The target is an IS110 family transposase from Pseudomonadota, and the sequence used here may represent a single domain of the protein. The site lies where two helices meet neighbouring strands and loops, and it offers a small leucine patch beside exposed stretches of backbone.

Target sequence: MSHFYLGIDVSKAKLDCALRLSNGKFRAKVVPNSLEGFTALLTWLNAQKAESVQVCMEATGIYWEDVAQHLATNGLTVSVVNPAQIKAYGASRLTRSKTDMVDAKLIADFCAERKPSAWQPRCEAEVTLR

Starting binder, a nanobody (VHH): QVQLVESGGGLVQAGGSLRLSCAVSGRTSSTRLLGWFRQAPGKEREFVATIGRILEFTLYADSVKGRFTISRDTAKNMVFLQMNSLKIEDTALYYCAVKTSNRGPSRTSPSEYDYWGQGTQVTVSS

Computed backbone of the complex, before any changes:
């Protein structure tokens, strides 16, 4: 059993997912930003047999909201992070490549190093205890 | 706000089978993960199996993999643990538990589960 970190680069049409394993290697998957894609993502994550997975994504636009809600409702811990923090983190690492999957890996690395607070679904999001 | 009641425990010979049930009531719409844990005398509570809202989001402890199957009946708010090929080492108090909060990322840590049943005893004899 292992503890993994999932970075998701969210767009309107798709989710670029980078799963950081305990050994620092990545496994990648791209799914539609849709219910079918969310189901495929959960099935793929379950196949990794991870003891725990923490999920991180940026709060960019509105297209993160459905996937964040779906994953949290299905028992994953989801952190939704200010894009400025991810940008600053990427600058400190001197990252130059700009693909969706590179961004997903950067988000996964941020998740593992900074362990940001969990985002709460809207019906439970009235109080910030952090 | 969530109540859990286990049943189906008992005495069984090694190699036998039992099916545990967990009735979940109260604020069931807030449940995110349901799991089975067990505690043998003198040992800490340990993870057995968990299931999410989708049936394929399951995880098993290595010690029970291939022998135990977790399932749920969403319409009846029931969770089950089918235990086959039972061993003496499976003797324990079995707990049903629910994770409703976003406390942490673990599916296997007892401390991250919010609500617990009273437990049902499983005793495997030679």
């Amino acid at each position: 059993m292992s503890h993994f970190y999932l970075g998701i680069d969210v767009s309107k049409a798709k989710l670029d997912c980078a799963l950081r394993l305990s050994n620092g290697k990545f496994r990648a998957k791209v799914v539609p930003n849709s219910l079918e894609g969310f189901t495929a993502l959960l099935t793929w994550l379950n196949a990794q047999k991870a003891e725990s997975v923490q999920v991180c994504m940026e709060a960019t636009g509105i297209y993160w909201e459905d996937v964040a809600q779906h994953l949290a409702t299905n028992g994953l811990t989801v952190s939704v992070v200010n894009p400025a923090q991810i940008k600053a983190y990427g600058a400190s690492r001197l990252t130059r490549s700009k693909t969706d999957m590179v961004d997903a890996k950067l988000i996964a690395d941020f998740c593992a190093e900074r362990k940001p607070s969990a985002w709460q679904p809207r019906c439970e999001a009235e109080v910030t205890l952090r | 706000q969530v109540q859990l009641v286990e049943s189906g425990g008992g005495l069984v010979q090694a190699g036998g089978s039992l099916r545990l049930s967990c009735a979940v009531s109260g604020r069931t719409s807030s449940t995110r993960l349901l799991g089975w844990f067990r505690q043998a005398p003198g040992k800490e509570r340990e993870f057995v199996a968990t299931i999410g809202r989708i049936l394929e989001f399951t995880l098993y402890a290595d010690s029970v993999k291939g022998r135990f199957t977790i399932s749920r009946d969403t319409a009846k708010n029931m969770v089950f643990l089918q235990m086959n090929s039972l061993k003496i080492e499976d003797t324990a108090l079995y707990y049903c538990a629910v994770k409703t909060s976003n406390r942490g990322p673990s599916r296997t840590s007892p401390s991250e589960y919010d609500y617990w049943g009273q437990g049902t005893q499983v005793t495997v004899s030679s």

All structures and binding outcomes described here come from prediction, not measurement. Residues are numbered sequentially along each chain, without an antibody numbering scheme. Each variant is built from and compared with the best design so far, called the template.

In the starting model, the binder's CDR1 rests on target Ala72 and Gly75. CDR2 sets Phe57 against target Leu42, Asn46 and Leu76, while CDR3 hydrogen-bonds to target Thr77 and to the backbone around target Glu51.

## Variant 1: positions 32 and 103

With Arg32→Lys in CDR1 and Arg103→Asn in CDR3, the binder comes out ahead in the prediction. Lys32 gives up the arginine's hydrogen bond to the backbone of target Ala72 but lies more broadly across Ala72, Thr73 and Gly75. Arg103 has no stable partner, whereas Asn103 hydrogen-bonds to target Gln120. The short amide may suit this polar neighbour better than a long, flexible cation, although the contributions of the edits cannot be separated. Both enter the template.

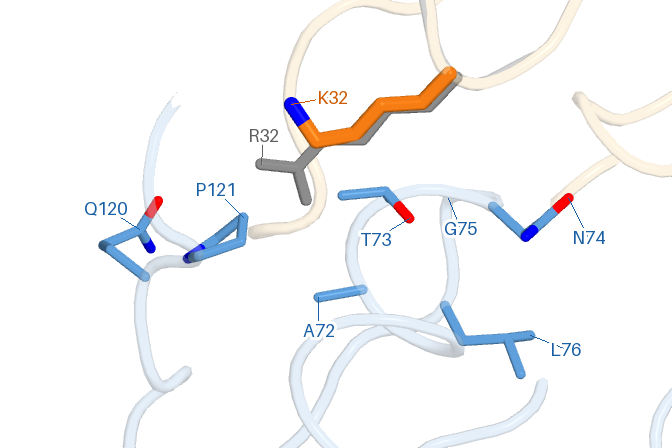
Arg32→Lys near target Ala72, Thr73 and Gly75, with the old side chain in gray, the new one in orange and target residues in blue. The close-ups each come from a single predicted structure, whose polar contacts are dashed; the description keeps to bonds found in a majority of the models.

## Variant 2: positions 29 and 57

Ser29→Gly in CDR1 and Phe57→Leu in CDR2 make the modelled interface deteriorate sharply. Position 29 only grazes the target in either form. Phe57 spans target Leu42, Asn46, Asn74 and Leu76, but Leu57 reaches just Thr39 and Leu42, and binder Arg53 loses its backbone hydrogen bond to target Asn74. Hydrophobic character alone may be insufficient on a surface that a flat ring covers more fully. The template is unchanged.

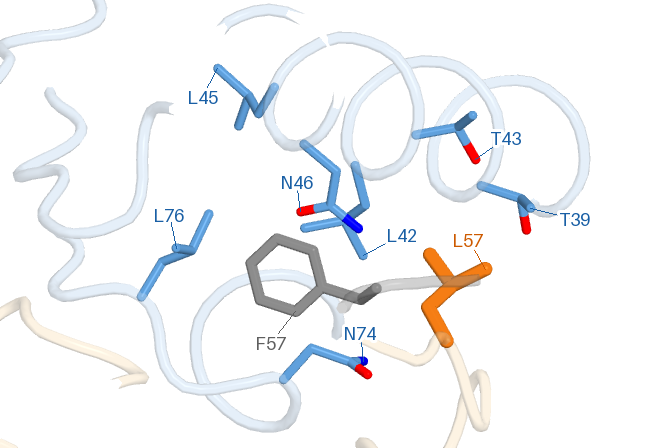
Phe57→Leu among target Thr39, Leu42, Asn46, Asn74 and Leu76.

## Variant 3: positions 31 and 54

This variant pairs Thr31→Ile in CDR1 with Ile54→Asp in CDR2, and the modelled interface improves greatly. Thr31 has no lasting contact, and Ile31 merely brushes target Thr73. Asp54 keeps the isoleucine's packing against target Thr39 and Leu42 and its backbone hydrogen bond to Asn74, while adding hydrogen bonds to target Thr39 and His70. A carboxylate can engage these polar groups at the rim of the leucine patch, as a hydrocarbon cannot. That is a plausible source of the gain, but neither edit is tested alone. Both are carried forward.

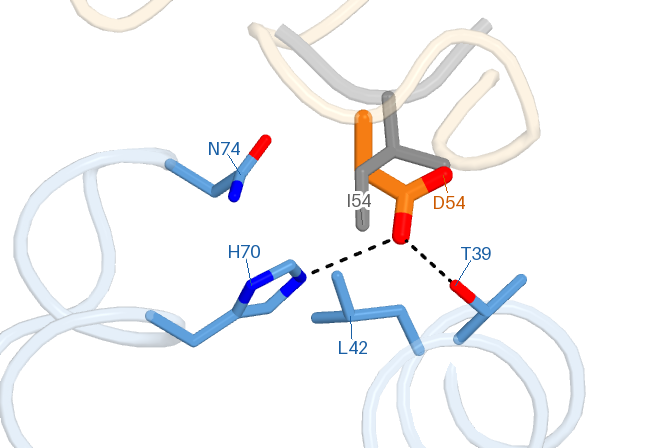
Ile54→Asp with target Thr39, Leu42, His70 and Asn74.

## Variant 4: positions 57 and 59

The CDR2 edits Phe57→Arg and Leu59→Trp leave the variant far behind in the prediction. In the template, Phe57 covers the target's leucine patch and Leu59 rests on target Glu51. The variant cannot be placed reliably, so its contacts are unknown. A charge against the leucines or a bulky indole at position 59 could each be unfavorable. Neither edit is kept.

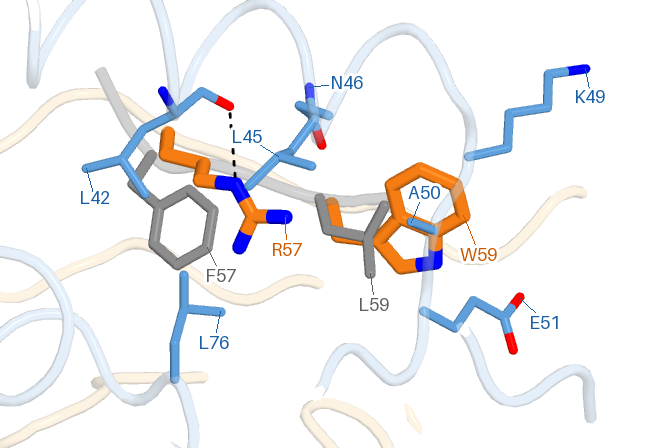
Phe57→Arg and Leu59→Trp with target Leu42, Asn46, Lys49, Glu51 and Leu76.

## Variant 5: positions 57 and 104

When Phe57→Gly in CDR2 accompanies Gly104→Ala in CDR3, the modelled interface deteriorates severely. Lacking a side chain, Gly57 only skims target Leu42 and Asn46 and no longer reaches Asn74 or Leu76. Ala104 loses the backbone hydrogen bond that glycine makes to target Thr77, perhaps because the methyl group restricts the loop's approach. Either loss could account for the result, and the template stands.

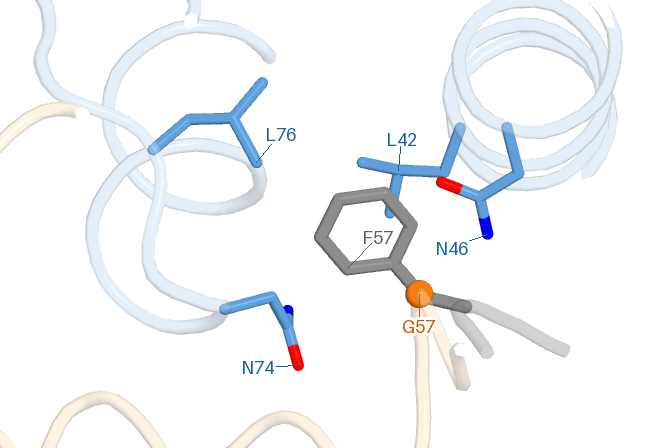
Phe57→Gly opposite target Leu42, Asn46, Asn74 and Leu76.

## Variant 6: positions 105 and 106

Carrying Pro105→Ala and Ser106→Ala in CDR3, this variant comes out behind in the prediction. Pro105 sits against target Val53 and shares a backbone hydrogen bond with it, while Ala105 has only glancing contact with target Glu51 and Ser52. Position 106 moves from light contact with that same pair to packing against target Met1. A salt bridge from binder Asp62 to target Lys49 also disappears. Proline's rigidity may help align the loop with the target strand. The edits are discarded.

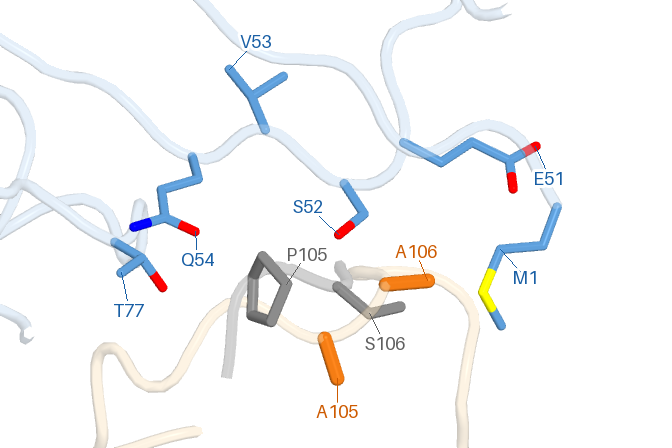
Pro105→Ala and Ser106→Ala beside target Met1, Glu51, Ser52 and Val53.

## Variant 7: positions 28 and 57

Thr28→Ser in CDR1 and Phe57→Tyr in CDR2 put the variant ahead in the prediction. Position 28 has no persistent target contact before or after. Tyr57 retains the ring's packing against target Leu42, Asn74 and Leu76, though not Asn46. Its hydroxyl may be comfortable at the polar edge of the patch, but no new hydrogen bond appears, and the contacts do not explain the gain. This variant becomes the template.

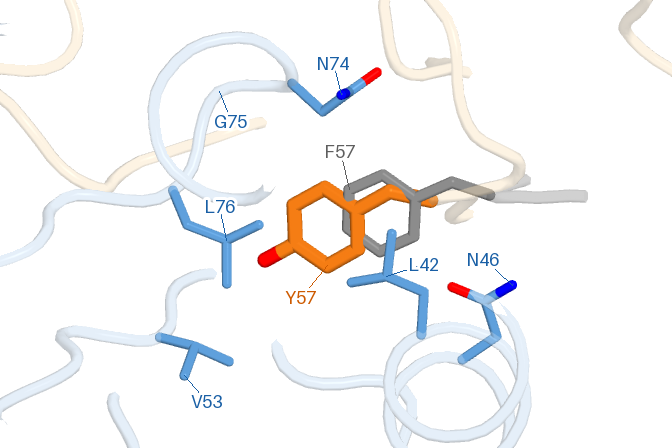
Phe57→Tyr among target Leu42, Asn46, Asn74 and Leu76.

## Variant 8: positions 102 and 107

After the CDR3 edits Asn102→Gln and Arg107→His, the design falls far behind in the prediction. In the template, Asn102 hydrogen-bonds to target Thr77 and the backbone of Leu76, while Arg107 bonds to the backbone of target Ala50 and Glu51. No dependable arrangement emerges for the variant. Hydrogen bonds need precise spacing, so lengthening the amide or replacing arginine with a shorter ring could disturb them. The template is retained.

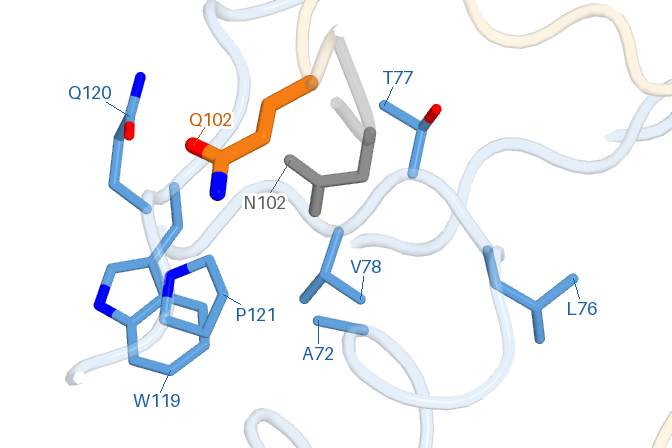
Asn102→Gln near target Leu76, Thr77, Trp119 and Pro121.

## Variant 9: positions 33 and 108

With Leu33→Lys in CDR1 and Thr108→Ile in CDR3, the modelled interface deteriorates greatly. Leu33 lies against target Asn74, whereas Lys33 meets Gly75. Ile108 preserves the threonine's contact with target Glu51 and adds Met1, but binder Asn102 loses its hydrogen bond to the backbone of target Leu76. A charge beside an uncharged loop, or a nonpolar group beside a glutamate, may carry a cost, though these modest contact changes do not explain its size. Both edits are dropped.

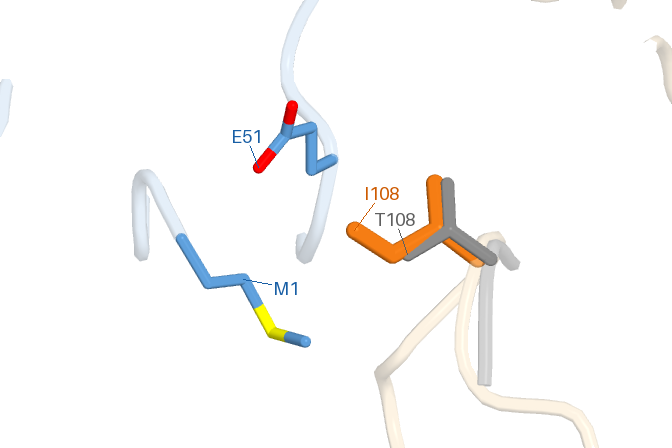
Thr108→Ile beside target Met1 and Glu51.

## Variant 10: positions 29 and 33

Ser29→Phe and Leu33→Phe, both in CDR1, send the variant far behind in the prediction. The template's Ser29 has no regular target partner, and its Leu33 touches target Asn74. The variant's position on the target is uncertain, so crowding by the larger ring at position 33 is only one possible cause. Neither edit goes forward.

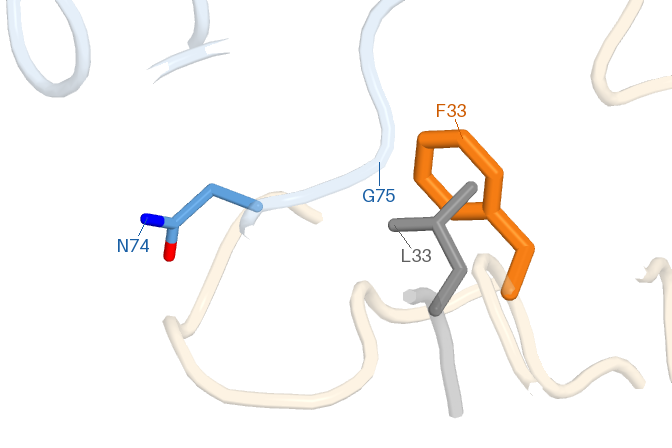
Leu33→Phe next to target Asn74 and Gly75.

## Variant 11: positions 57 and 103

Here Tyr57→Leu in CDR2 joins Asn103→Pro in CDR3, and the modelled interface deteriorates sharply. Leu57 touches only target Asn46, giving up the tyrosine's contacts with Leu42, Asn74 and Leu76. Pro103 makes a backbone hydrogen bond to target Thr77 but lacks the amide side chain for the bond to Gln120. Hydrogen bonds from binder Arg53 and Asn102 to target Asn74 and Leu76, respectively, also vanish. As in variant 2, leucine appears a poor substitute for a ring, although the proline may contribute. The template stays as it is.

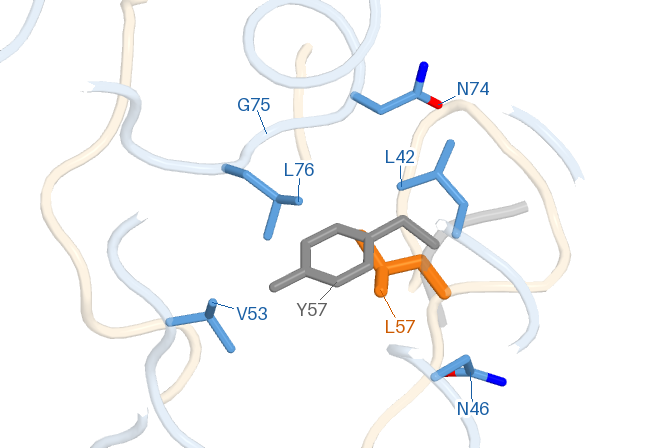
Tyr57→Leu with target Leu42, Asn46, Asn74 and Leu76.

## Variant 12: positions 32 and 54

The combination of Lys32→Ile in CDR1 and Asp54→Tyr in CDR2 comes out behind in the prediction. Ile32 still meets target Thr73 and Gly75 but loses Ala72, possibly because it is shorter than lysine. In the current template, Asp54 shows only its backbone hydrogen bond to target Asn74. Tyr54 keeps this and adds a bond to target Glu124, while binder Asn102 loses its backbone bond to target Thr77. An added hydrogen bond therefore does not ensure an overall gain. The edits are not adopted.

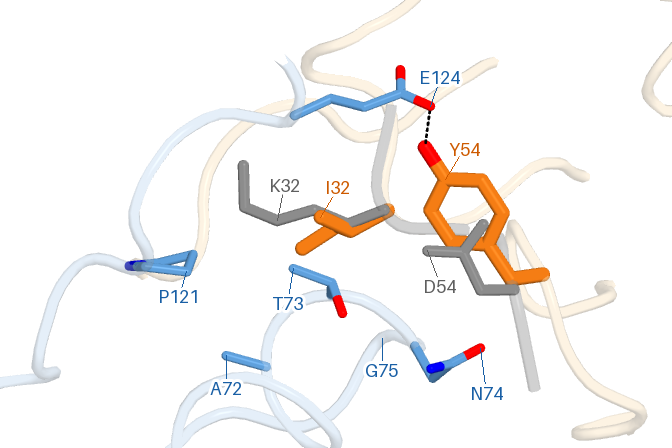
Lys32→Ile and Asp54→Tyr with target Ala72, Thr73, Asn74, Gly75 and Glu124.

## Variant 13: positions 55 and 107

Leu55→Ile in CDR2 and Arg107→Gly in CDR3 place the design behind in the prediction by a wide margin. Leu55 has no consistent target contact in the template, whereas Arg107 holds the backbone of target Ala50 and Glu51. Removing that side chain and loosening the loop seems the likelier cause, but the variant yields no trustworthy complex in which to check this. The template is unchanged.

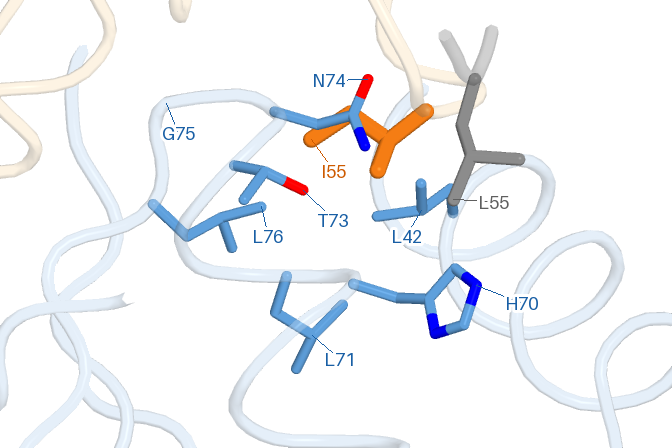
Leu55→Ile, with the variant superimposed on the template's pose, near target Leu42, His70, Leu71 and Asn74.

## Variant 14: positions 57 and 107

With Tyr57→Phe in CDR2 and Arg107→Ser in CDR3, the variant comes out far behind in the prediction. Its placement is too uncertain to assign contacts. Phenylalanine covers the target's leucine patch in earlier templates, much as Tyr57 does, which points to position 107 as the more probable problem. Serine may be too short to reach the backbone of target Ala50 as arginine does. Both edits are set aside.

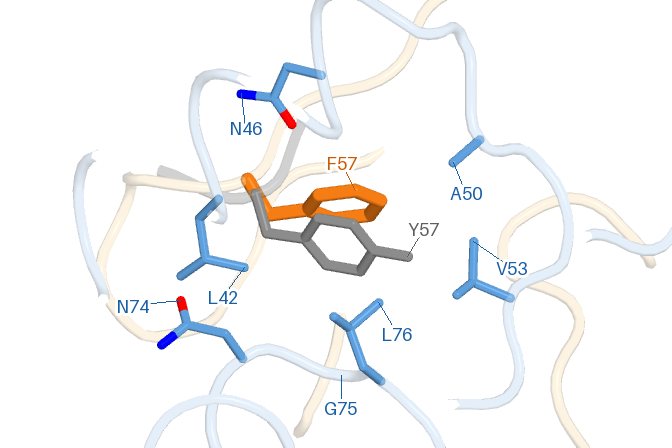
Tyr57→Phe among target Leu42, Asn46, Asn74 and Leu76.

## Variant 15: positions 57 and 108

Tyr57→Glu in CDR2 and Thr108→Asn in CDR3 cause the modelled interface to deteriorate severely. In the template, Tyr57 lies on target Leu42, Asn74 and Leu76, and Thr108 on target Glu51. The variant has no reliable binding geometry for comparison. Exchanging a ring for a carboxylate beside the leucines is expected to be costly, though an effect of Asn108 cannot be excluded. Neither edit is kept.

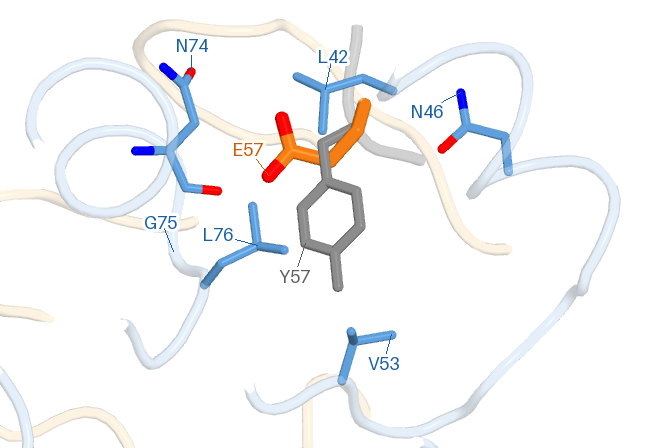
Tyr57→Glu, with the variant superimposed on the template's pose, opposite target Leu42, Asn46, Asn74 and Leu76.

## Final design

The best design overall is variant 7, which comes out far ahead of the starting nanobody in the prediction and has a confidently modelled interface. It carries Thr28→Ser, Thr31→Ile, Arg32→Lys, Ile54→Asp, Phe57→Tyr and Arg103→Asn.

Final sequence: QVQLVESGGGLVQAGGSLRLSCAVSGRSSSIKLLGWFRQAPGKEREFVATIGRDLEYTLYADSVKGRFTISRDTAKNMVFLQMNSLKIEDTALYYCAVKTSNNGPSRTSPSEYDYWGQGTQVTVSS

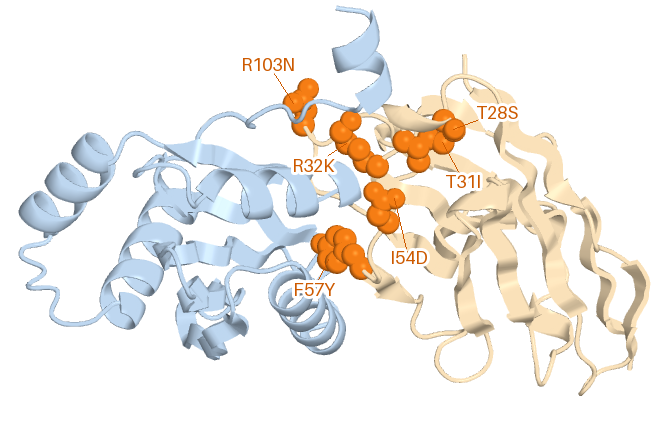
The whole final complex, with the target in pale blue, the binder in pale orange and side chains that differ from the start as orange spheres.

## What the predictions favor

Because every variant carries two edits, preferences at single positions are inferences. The most consistent is for an aromatic ring at binder position 57, tyrosine in the best design, covering target Leu42, Asn74 and Leu76. Nearby, the predictions favor a short, polar Asp54, although its hydrogen bonds to target Thr39 and His70 do not persist in the final model. In CDR1, a long, flexible Lys32 and a medium-sized, nonpolar Leu33 fit the target's Ala72 to Gly75 stretch.

In CDR3, the predictions favor well-placed hydrogen bonds. Binder Asn102 meets target Leu76 and Thr77, binder Asn103 meets target Gln120, and the long Arg107 reaches the target backbone at Ala50 and Glu51. The binder's Gly104 and Pro105 probably support the loop's shape, with its small Thr108 resting on target Glu51.

The predictions disfavor variants with leucine, glycine or a charge at binder position 57, lysine or phenylalanine at 33, or isoleucine or asparagine at 108. They also count against the variants that lengthen Asn102, put alanine at 104 or 105, or shorten Arg107.